# Changing an antibody Fv against a HugZ family protein

The target is a bacterial HugZ family protein: MENTVAKTDTGDDFSSVQSQLAGLLSSRQSLVFSTCDAQGLSELGVAPFVYDEGDFAVLLSNLAPHTQHLLHSPHIQVMLLEDEAETRQPYARVRMSVSCAAQRLARSEARSDAVFELMQARFGSIVPLLRDLDDFHVFILTPKYGRFIAGFGKAYRLEGVSVVEHLRG

The starting design is an antibody Fv: VH: QVQLQESGPGLVKPSQTLSLTCTVSAYSIDILDAWNWIRQHPGKGLEWIGYIINRGKTRYNPSLKSRVTISRDTSKNQFSLKLSSVTAADTAVYYCARFTPQLLFASWGQGTTLTVSS VL: DIQMTQSPSSLSASVGDRVTITCRASQNINNFVAWYQQKPGKVPKPLIYSSSNLQSGVPSRFSGSGSGTDFTLTISSLQPEDVATYFCHQTYSLPFTFGAGTKLELK

Predicted starting complex, target first:
Amino acid sequence: MENTVAKTDTGDDFSSVQSQLAGLLSSRQSLVFSTCDAQGLSELGVAPFVYDEGDFAVLLSNLAPHTQHLLHSPHIQVMLLEDEAETRQPYARVRMSVSCAAQRLARSEARSDAVFELMQARFGSIVPLLRDLDDFHVFILTPKYGRFIAGFGKAYRLEGVSVVEHLRG
Amino acid sequence: QVQLQESGPGLVKPSQTLSLTCTVSAYSIDILDAWNWIRQHPGKGLEWIGYIINRGKTRYNPSLKSRVTISRDTSKNQFSLKLSSVTAADTAVYYCARFTPQLLFASWGQGTTLTVSS
Amino acid sequence: DIQMTQSPSSLSASVGDRVTITCRASQNINNFVAWYQQKPGKVPKPLIYSSSNLQSGVPSRFSGSGSGTDFTLTISSLQPEDVATYFCHQTYSLPFTFGAGTKLELK
Repeated sequence: MENTVAKTDTGDDFSSVQSQLAGLLSSRQSLVFSTCDAQGLSELGVAPFVYDEGDFAVLLSNLAPHTQHLLHSPHIQVMLLEDEAETRQPYARVRMSVSCAAQRLARSEARSDAVFELMQARFGSIVPLLRDLDDFHVFILTPKYGRFIAGFGKAYRLEGVSVVEHLRG
Repeated sequence: QVQLQESGPGLVKPSQTLSLTCTVSAYSIDILDAWNWIRQHPGKGLEWIGYIINRGKTRYNPSLKSRVTISRDTSKNQFSLKLSSVTAADTAVYYCARFTPQLLFASWGQGTTLTVSS
Repeated sequence: DIQMTQSPSSLSASVGDRVTITCRASQNINNFVAWYQQKPGKVPKPLIYSSSNLQSGVPSRFSGSGSGTDFTLTISSLQPEDVATYFCHQTYSLPFTFGAGTKLELK
């Protein structure tokens, strides 16, 4: 009786799946993203990232088309996925897809400085070089909702990056 | 093939300003790479002086920053070093070098010896 | 400023020997190390970038390894043309800093 107090009535314990998602987050250096223009035409991109304070952070050039989309429509889809060489079954490739709200940080903001420091720790001296290019800005991508595929038959709904429901059909 | 070539005087008197120019061929300096000056004192290791990037932004070694100016002339595809108030301690071989996004000095000039002597 | 402490300062080895040169960074610099070979009177030549990636045109007897603070350059079978001074370079942050060099000589 006491053991059911900490678990759902479905019997699901998401701690193992949540750990798998955390492993994916910590092991990936870049994310795939999608933006749309006002006409609904999509643009895909790839960006190196850090995960900080519950947000993805990326450096994007204001000159890039996908960055211009975000200035008009601050919604972005983000995907992380395992390497294809490590995938046993392509239909069950481990991956996370989340809808995010995007926010550009001003270069003078303290959080912008903090993100640049995290990026440099991860990617080295290319980061100060990009920072000097004036058109690069930190974009904060805040996860809202999504899906996590942890393997065959293991699809889960996310709120933010938290596993909240097993999707059985 | 990217080629870098230093030019300037071989001898400078104390307290004067050293001026060196690097001419880059077969590659535009108006691209993302960083364009560096590096020196090597007699019998010693390498010391990074500073760089300039394609937008004209510069970064200098803090140990030299009060005396160093790096500039570029994109119409001549050149970048230059000025080091003021030189002393005998500034005697070295001076290299220009290209630092690439792969994070290495991929291309070097042949080097030019500068001697500071009375 | 990140100090790069290189050892040994010099060494002698015979043709065919395995040679190992080390660098230690004063802080964690991930894998952001490059290695250069410099022969007397010559410019440095890049050998390795990002700790372990072999630069194009460099013989496969050269390899690099390490992460964090400790890094190695290895020559699996020393050749006469490998007589040179070798430098490590941290590519993590500015100012760029170099190891003091290792002078490699034939016995």

All structures and binding outcomes here are computed, and none is measured. Numbering runs sequentially along each chain. Binder residues carry HC or LC, for heavy or light chain, and unprefixed residues are the target's.

The Fv sits along a mostly helical stretch. At one end, LC F32 lies against R122, F123 and G124, while LC T91 and LC Y92 hydrogen-bond to S125. In the middle, HC L103 meets I126 and HC L32 meets L133. At the acidic far end, HC R59 and HC R55 form salt bridges with D132 and D135, respectively.

## 1. LC 32 and 92

Versus the starting design, the variant with F to L at LC position 32 and Y to S at LC position 92 is probably a far weaker binder. The two original rings cover A121 through G124, and smaller side chains may leave that surface exposed. The variant cannot be placed reliably, so its contacts are unknown.

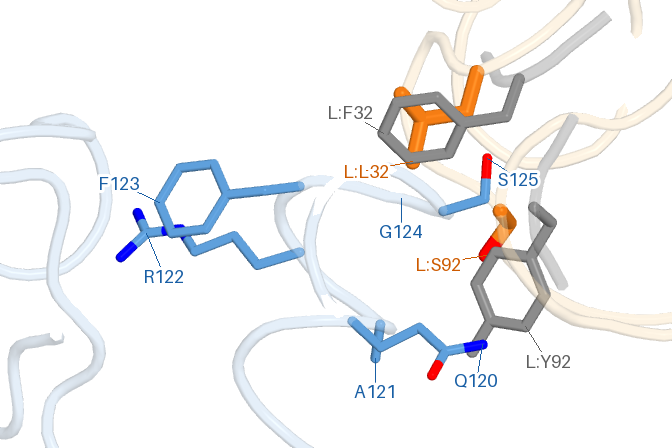
LC F32 to L and LC Y92 to S beside Q120 through S125, with old side chains gray, new ones orange and target residues blue. The close-ups each come from a single predicted structure, whose polar contacts are dashed; the discussion ignores those that don't recur across predictions.

## 2. LC 91 and 92

After T to L at LC position 91 and Y to T at LC position 92, predicted affinity is lower. Both original residues bond backbone to backbone with S125. No dependable arrangement emerges for the variant, but the new side chains might disturb the loop presenting those bonds.

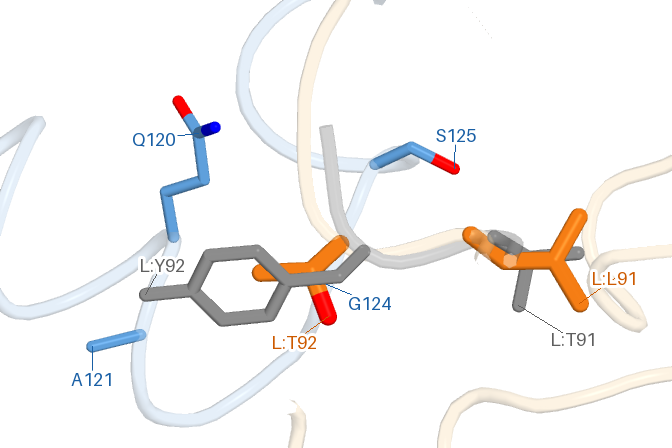
LC T91 to L and LC Y92 to T near Q120, A121, G124 and S125.

## 3. HC 55 and 59

For this binder, R to K at HC position 55 with R to P at HC position 59 is predicted to hinder binding severely. The arginines pair with D135 and D132, and where their replacements sit is uncertain. Lysine keeps its charge, so proline, which removes a charge and constrains the backbone, seems the likelier cause.

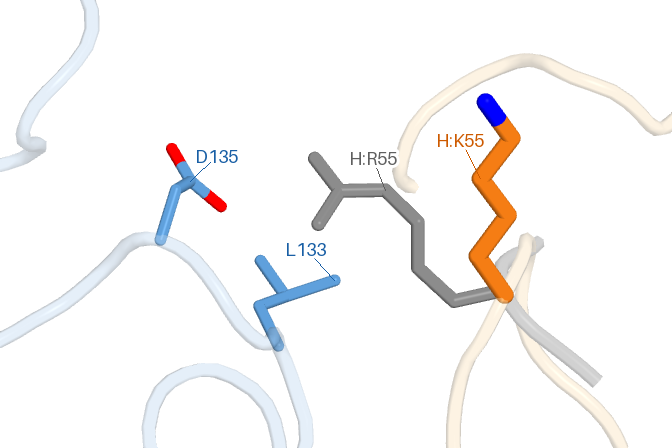
HC R55 to K near L133 and D135.

## 4. HC 55 and LC 32

Following R to D at HC position 55 and F to W at LC position 32, the target is expected to be bound far worse than by the current lead. Aspartate could repel D135, the arginine's partner, and tryptophan could crowd R122 through G124. Without a trustworthy complex, both remain inferences.

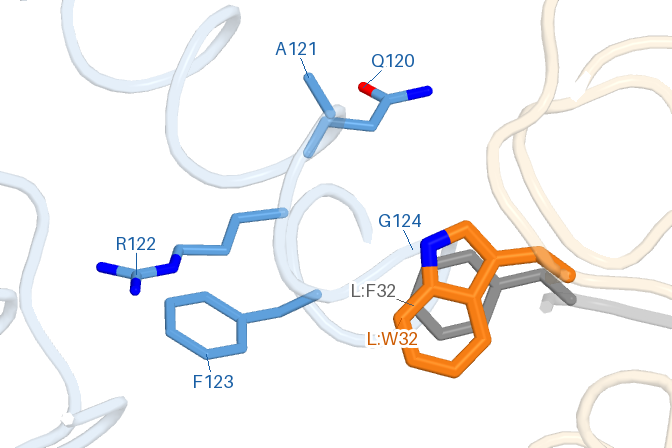
LC F32 to W beside Q120 through G124.

## 5. HC 57 and LC 30

Changing K to R at HC position 57 and N to L at LC position 30 is expected to lower affinity sharply. HC K57 rests against D132, and LC N30 only grazes A121 and R122. The variant has no settled placement, and these modest contacts do not explain so large a loss.

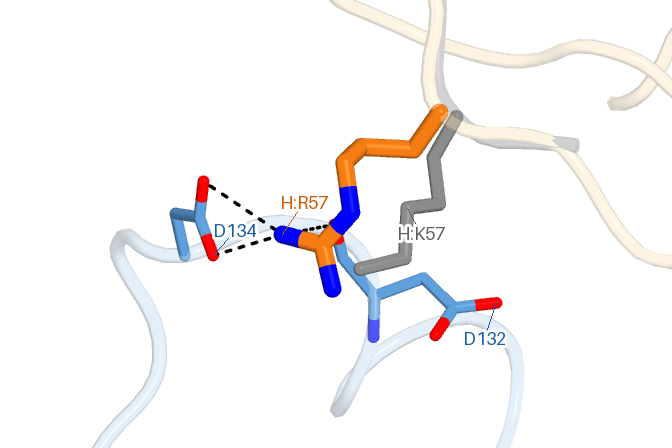
HC K57 to R near D132 and D134.

## 6. HC 103 and LC 91

The design with L to S at HC position 103 and T to P at LC position 91 probably binds far worse. Its geometry is unresolved. Serine presumably gives up the hydrophobic contact with I126, while proline may distort the backbone that holds S125.

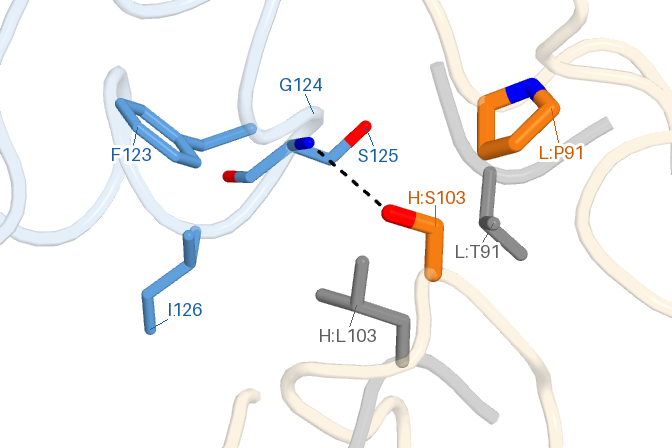
HC L103 to S and LC T91 to P beside F123 through I126.

## 7. LC 32 and 92

Versus the current lead, the variant with F to H at LC position 32 and Y to Q at LC position 92 is probably about as good a binder. LC H32 loses R122 but keeps a flat ring against F123 and G124. LC Q92 retains the S125 bond and trades A121 packing for hydrogen bonds to Q120, which may compensate. The starting design remains the lead.

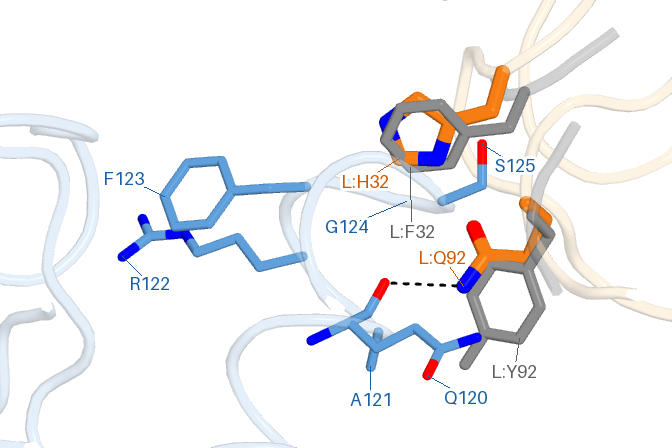
LC F32 to H and LC Y92 to Q beside Q120 through S125.

## 8. LC 31 and 92

After N to K at LC position 31 and Y to F at LC position 92, predicted affinity is higher. LC F92 keeps the A121 and S125 contacts and adds a backbone hydrogen bond to Q120. Neither residue at LC 31 engages the target steadily, so phenylalanine is the more visible explanation, though the two changes are not separated. Both carry forward.

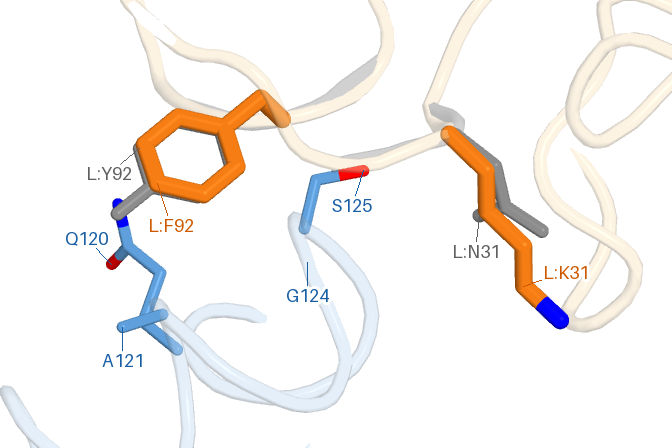
LC Y92 to F and LC N31 to K, shown with Q120, A121, G124 and S125.

## 9. HC 99 and LC 93

F to Y at HC position 99 with S to A at LC position 93 is predicted to be roughly binding-neutral. HC 99 exchanges packing against L129 for a hydrogen bond to S125, apparently an even trade. LC 93 skims Q120 and S125 either way. Neither change is kept.

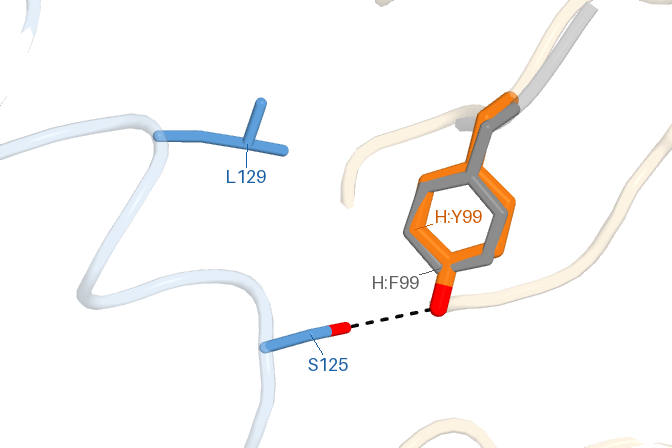
HC F99 to Y near S125 and L129.

## 10. HC 57 and LC 93

Following K to R at HC position 57 and S to G at LC position 93, the target is expected to be bound better than by the current lead. HC R57 stays against D132, adding a hydrogen bond to its backbone and a salt bridge with D134. LC G93 remains at the fringe of Q120 and S125, but might let its loop relax. The same arginine appears in design 5, suggesting that the loss there comes from LC L30 or the different background. Both changes join the lead.

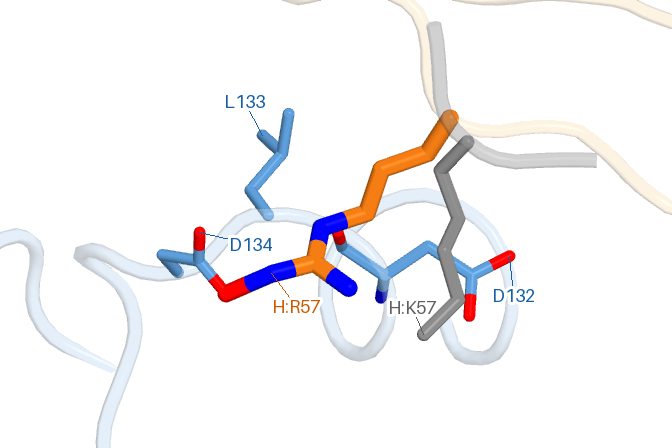
HC K57 to R beside D132, L133 and D134.

## 11. HC 59 and LC 92

Changing R to Y at HC position 59 and F to L at LC position 92 is expected to lower affinity. HC Y59 loses the D132 salt bridge and finds no lasting partner. LC L92 keeps its backbone bonds but loses packing against Q120 and A121. A new contact between HC I53 and L129 apparently cannot make up the difference.

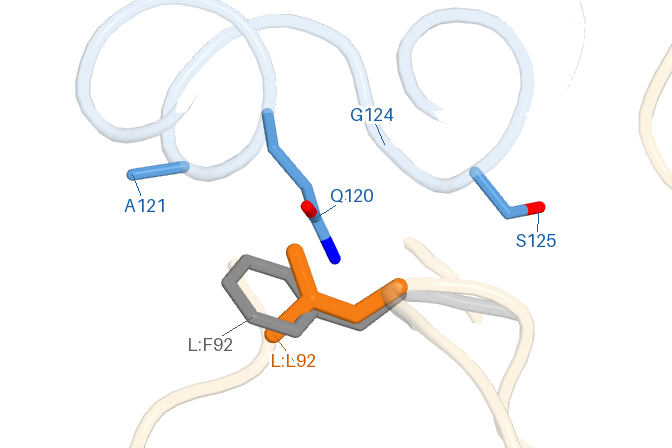
LC F92 to L near Q120, A121, G124 and S125.

## 12. HC 32 and 57

The design with L to K at HC position 32 and R to Y at HC position 57 probably binds about as well as the current lead. HC L32 here only brushes I126, L130 and L133, so the disengaged lysine may cost little. HC Y57 gives up D132 and the salt bridge, but lies against L133 and D134 and hydrogen-bonds to the latter. Elsewhere, LC L94 gains P128 and HC R59 loses its packing against D132. The lead is unchanged.

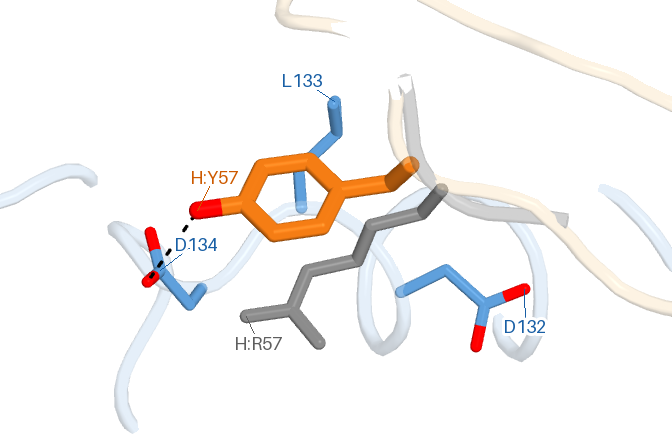
HC R57 to Y beside D132, L133 and D134.

## 13. HC 55 and LC 92

Versus the current lead, the variant with R to A at HC position 55 and F to I at LC position 92 is probably a comparable binder. The D135 salt bridge disappears, along with some D132 contacts, while HC I31 picks up L133. LC I92 keeps its backbone bonds and, unlike leucine, still packs against A121. The D135 bridge therefore looks dispensable here. Neither change is adopted.

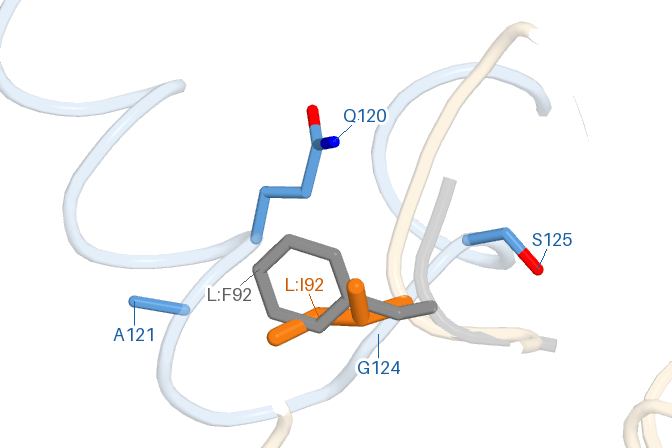
LC F92 to I near Q120, A121, G124 and S125.

## 14. HC 51 and 57

After Y to L at HC position 51 and R to K at HC position 57, computed affinity is higher. HC L51 keeps the contact with L129, and HC I53 shifts from D132 onto L129, perhaps because the smaller neighbour allows a snugger hydrophobic fit. The restored HC K57 loses the bond to the D132 backbone but still touches that residue and pairs with D134. Both changes carry forward.

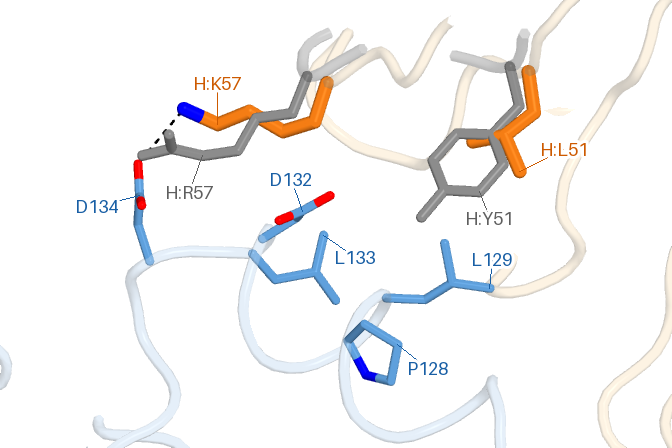
HC Y51 to L and HC R57 to K near P128, L129 and D132 through D134.

## 15. LC 32 and 92

F to L at LC position 32 with F to W at LC position 92 is predicted to hinder binding greatly. The two phenylalanines cover Q120 through G124, and the variant finds no convincing fit. Losing the LC 32 ring echoes design 1, although tryptophan's bulk could also contribute.

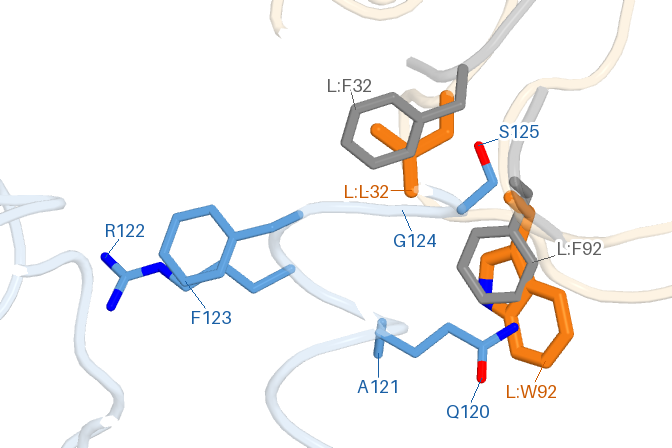
LC F32 to L and LC F92 to W beside Q120 through S125.

## What this target wants

The best design is number 14, predicted to bind far better than the start. It differs by HC L51, LC K31, LC F92 and LC G93: VH: QVQLQESGPGLVKPSQTLSLTCTVSAYSIDILDAWNWIRQHPGKGLEWIGLIINRGKTRYNPSLKSRVTISRDTSKNQFSLKLSSVTAADTAVYYCARFTPQLLFASWGQGTTLTVSS VL: DIQMTQSPSSLSASVGDRVTITCRASQNINKFVAWYQQKPGKVPKPLIYSSSNLQSGVPSRFSGSGSGTDFTLTISSLQPEDVATYFCHQTFGLPFTFGAGTKLELK

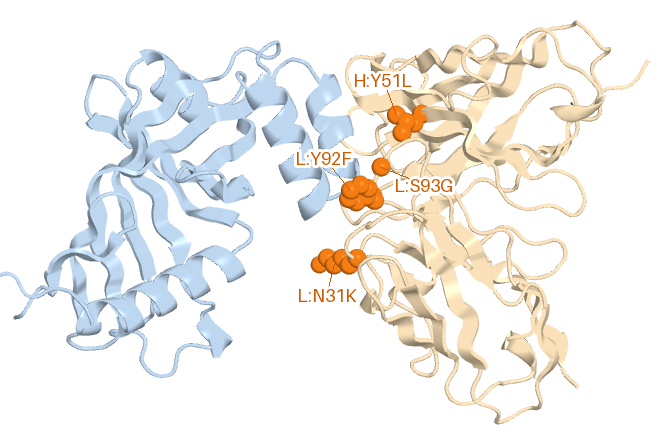
The final complex, with the target pale blue, the binder pale orange and side chains that differ from the start as orange spheres.

Over Q120 through G124, the predictions favor a medium-sized flat ring at LC 32 and phenylalanine at LC 92, where glutamine and isoleucine also appear tolerated. They favor keeping LC T91 and the backbone bonds to S125.

In the middle, they favor aliphatic side chains: HC L103 against I126, and HC L51 and HC I53 against L129. At the acidic end, they favor HC R59 for D132 and a positive residue at HC 57 for D134, though tyrosine can serve there and HC 55 can do without its charge.

The changes to avoid, each seen only alongside another, are leucine or tryptophan at LC 32, leucine at LC 30, leucine or proline at LC 91, serine at HC 103, aspartate at HC 55, and loss of the arginine at HC 59.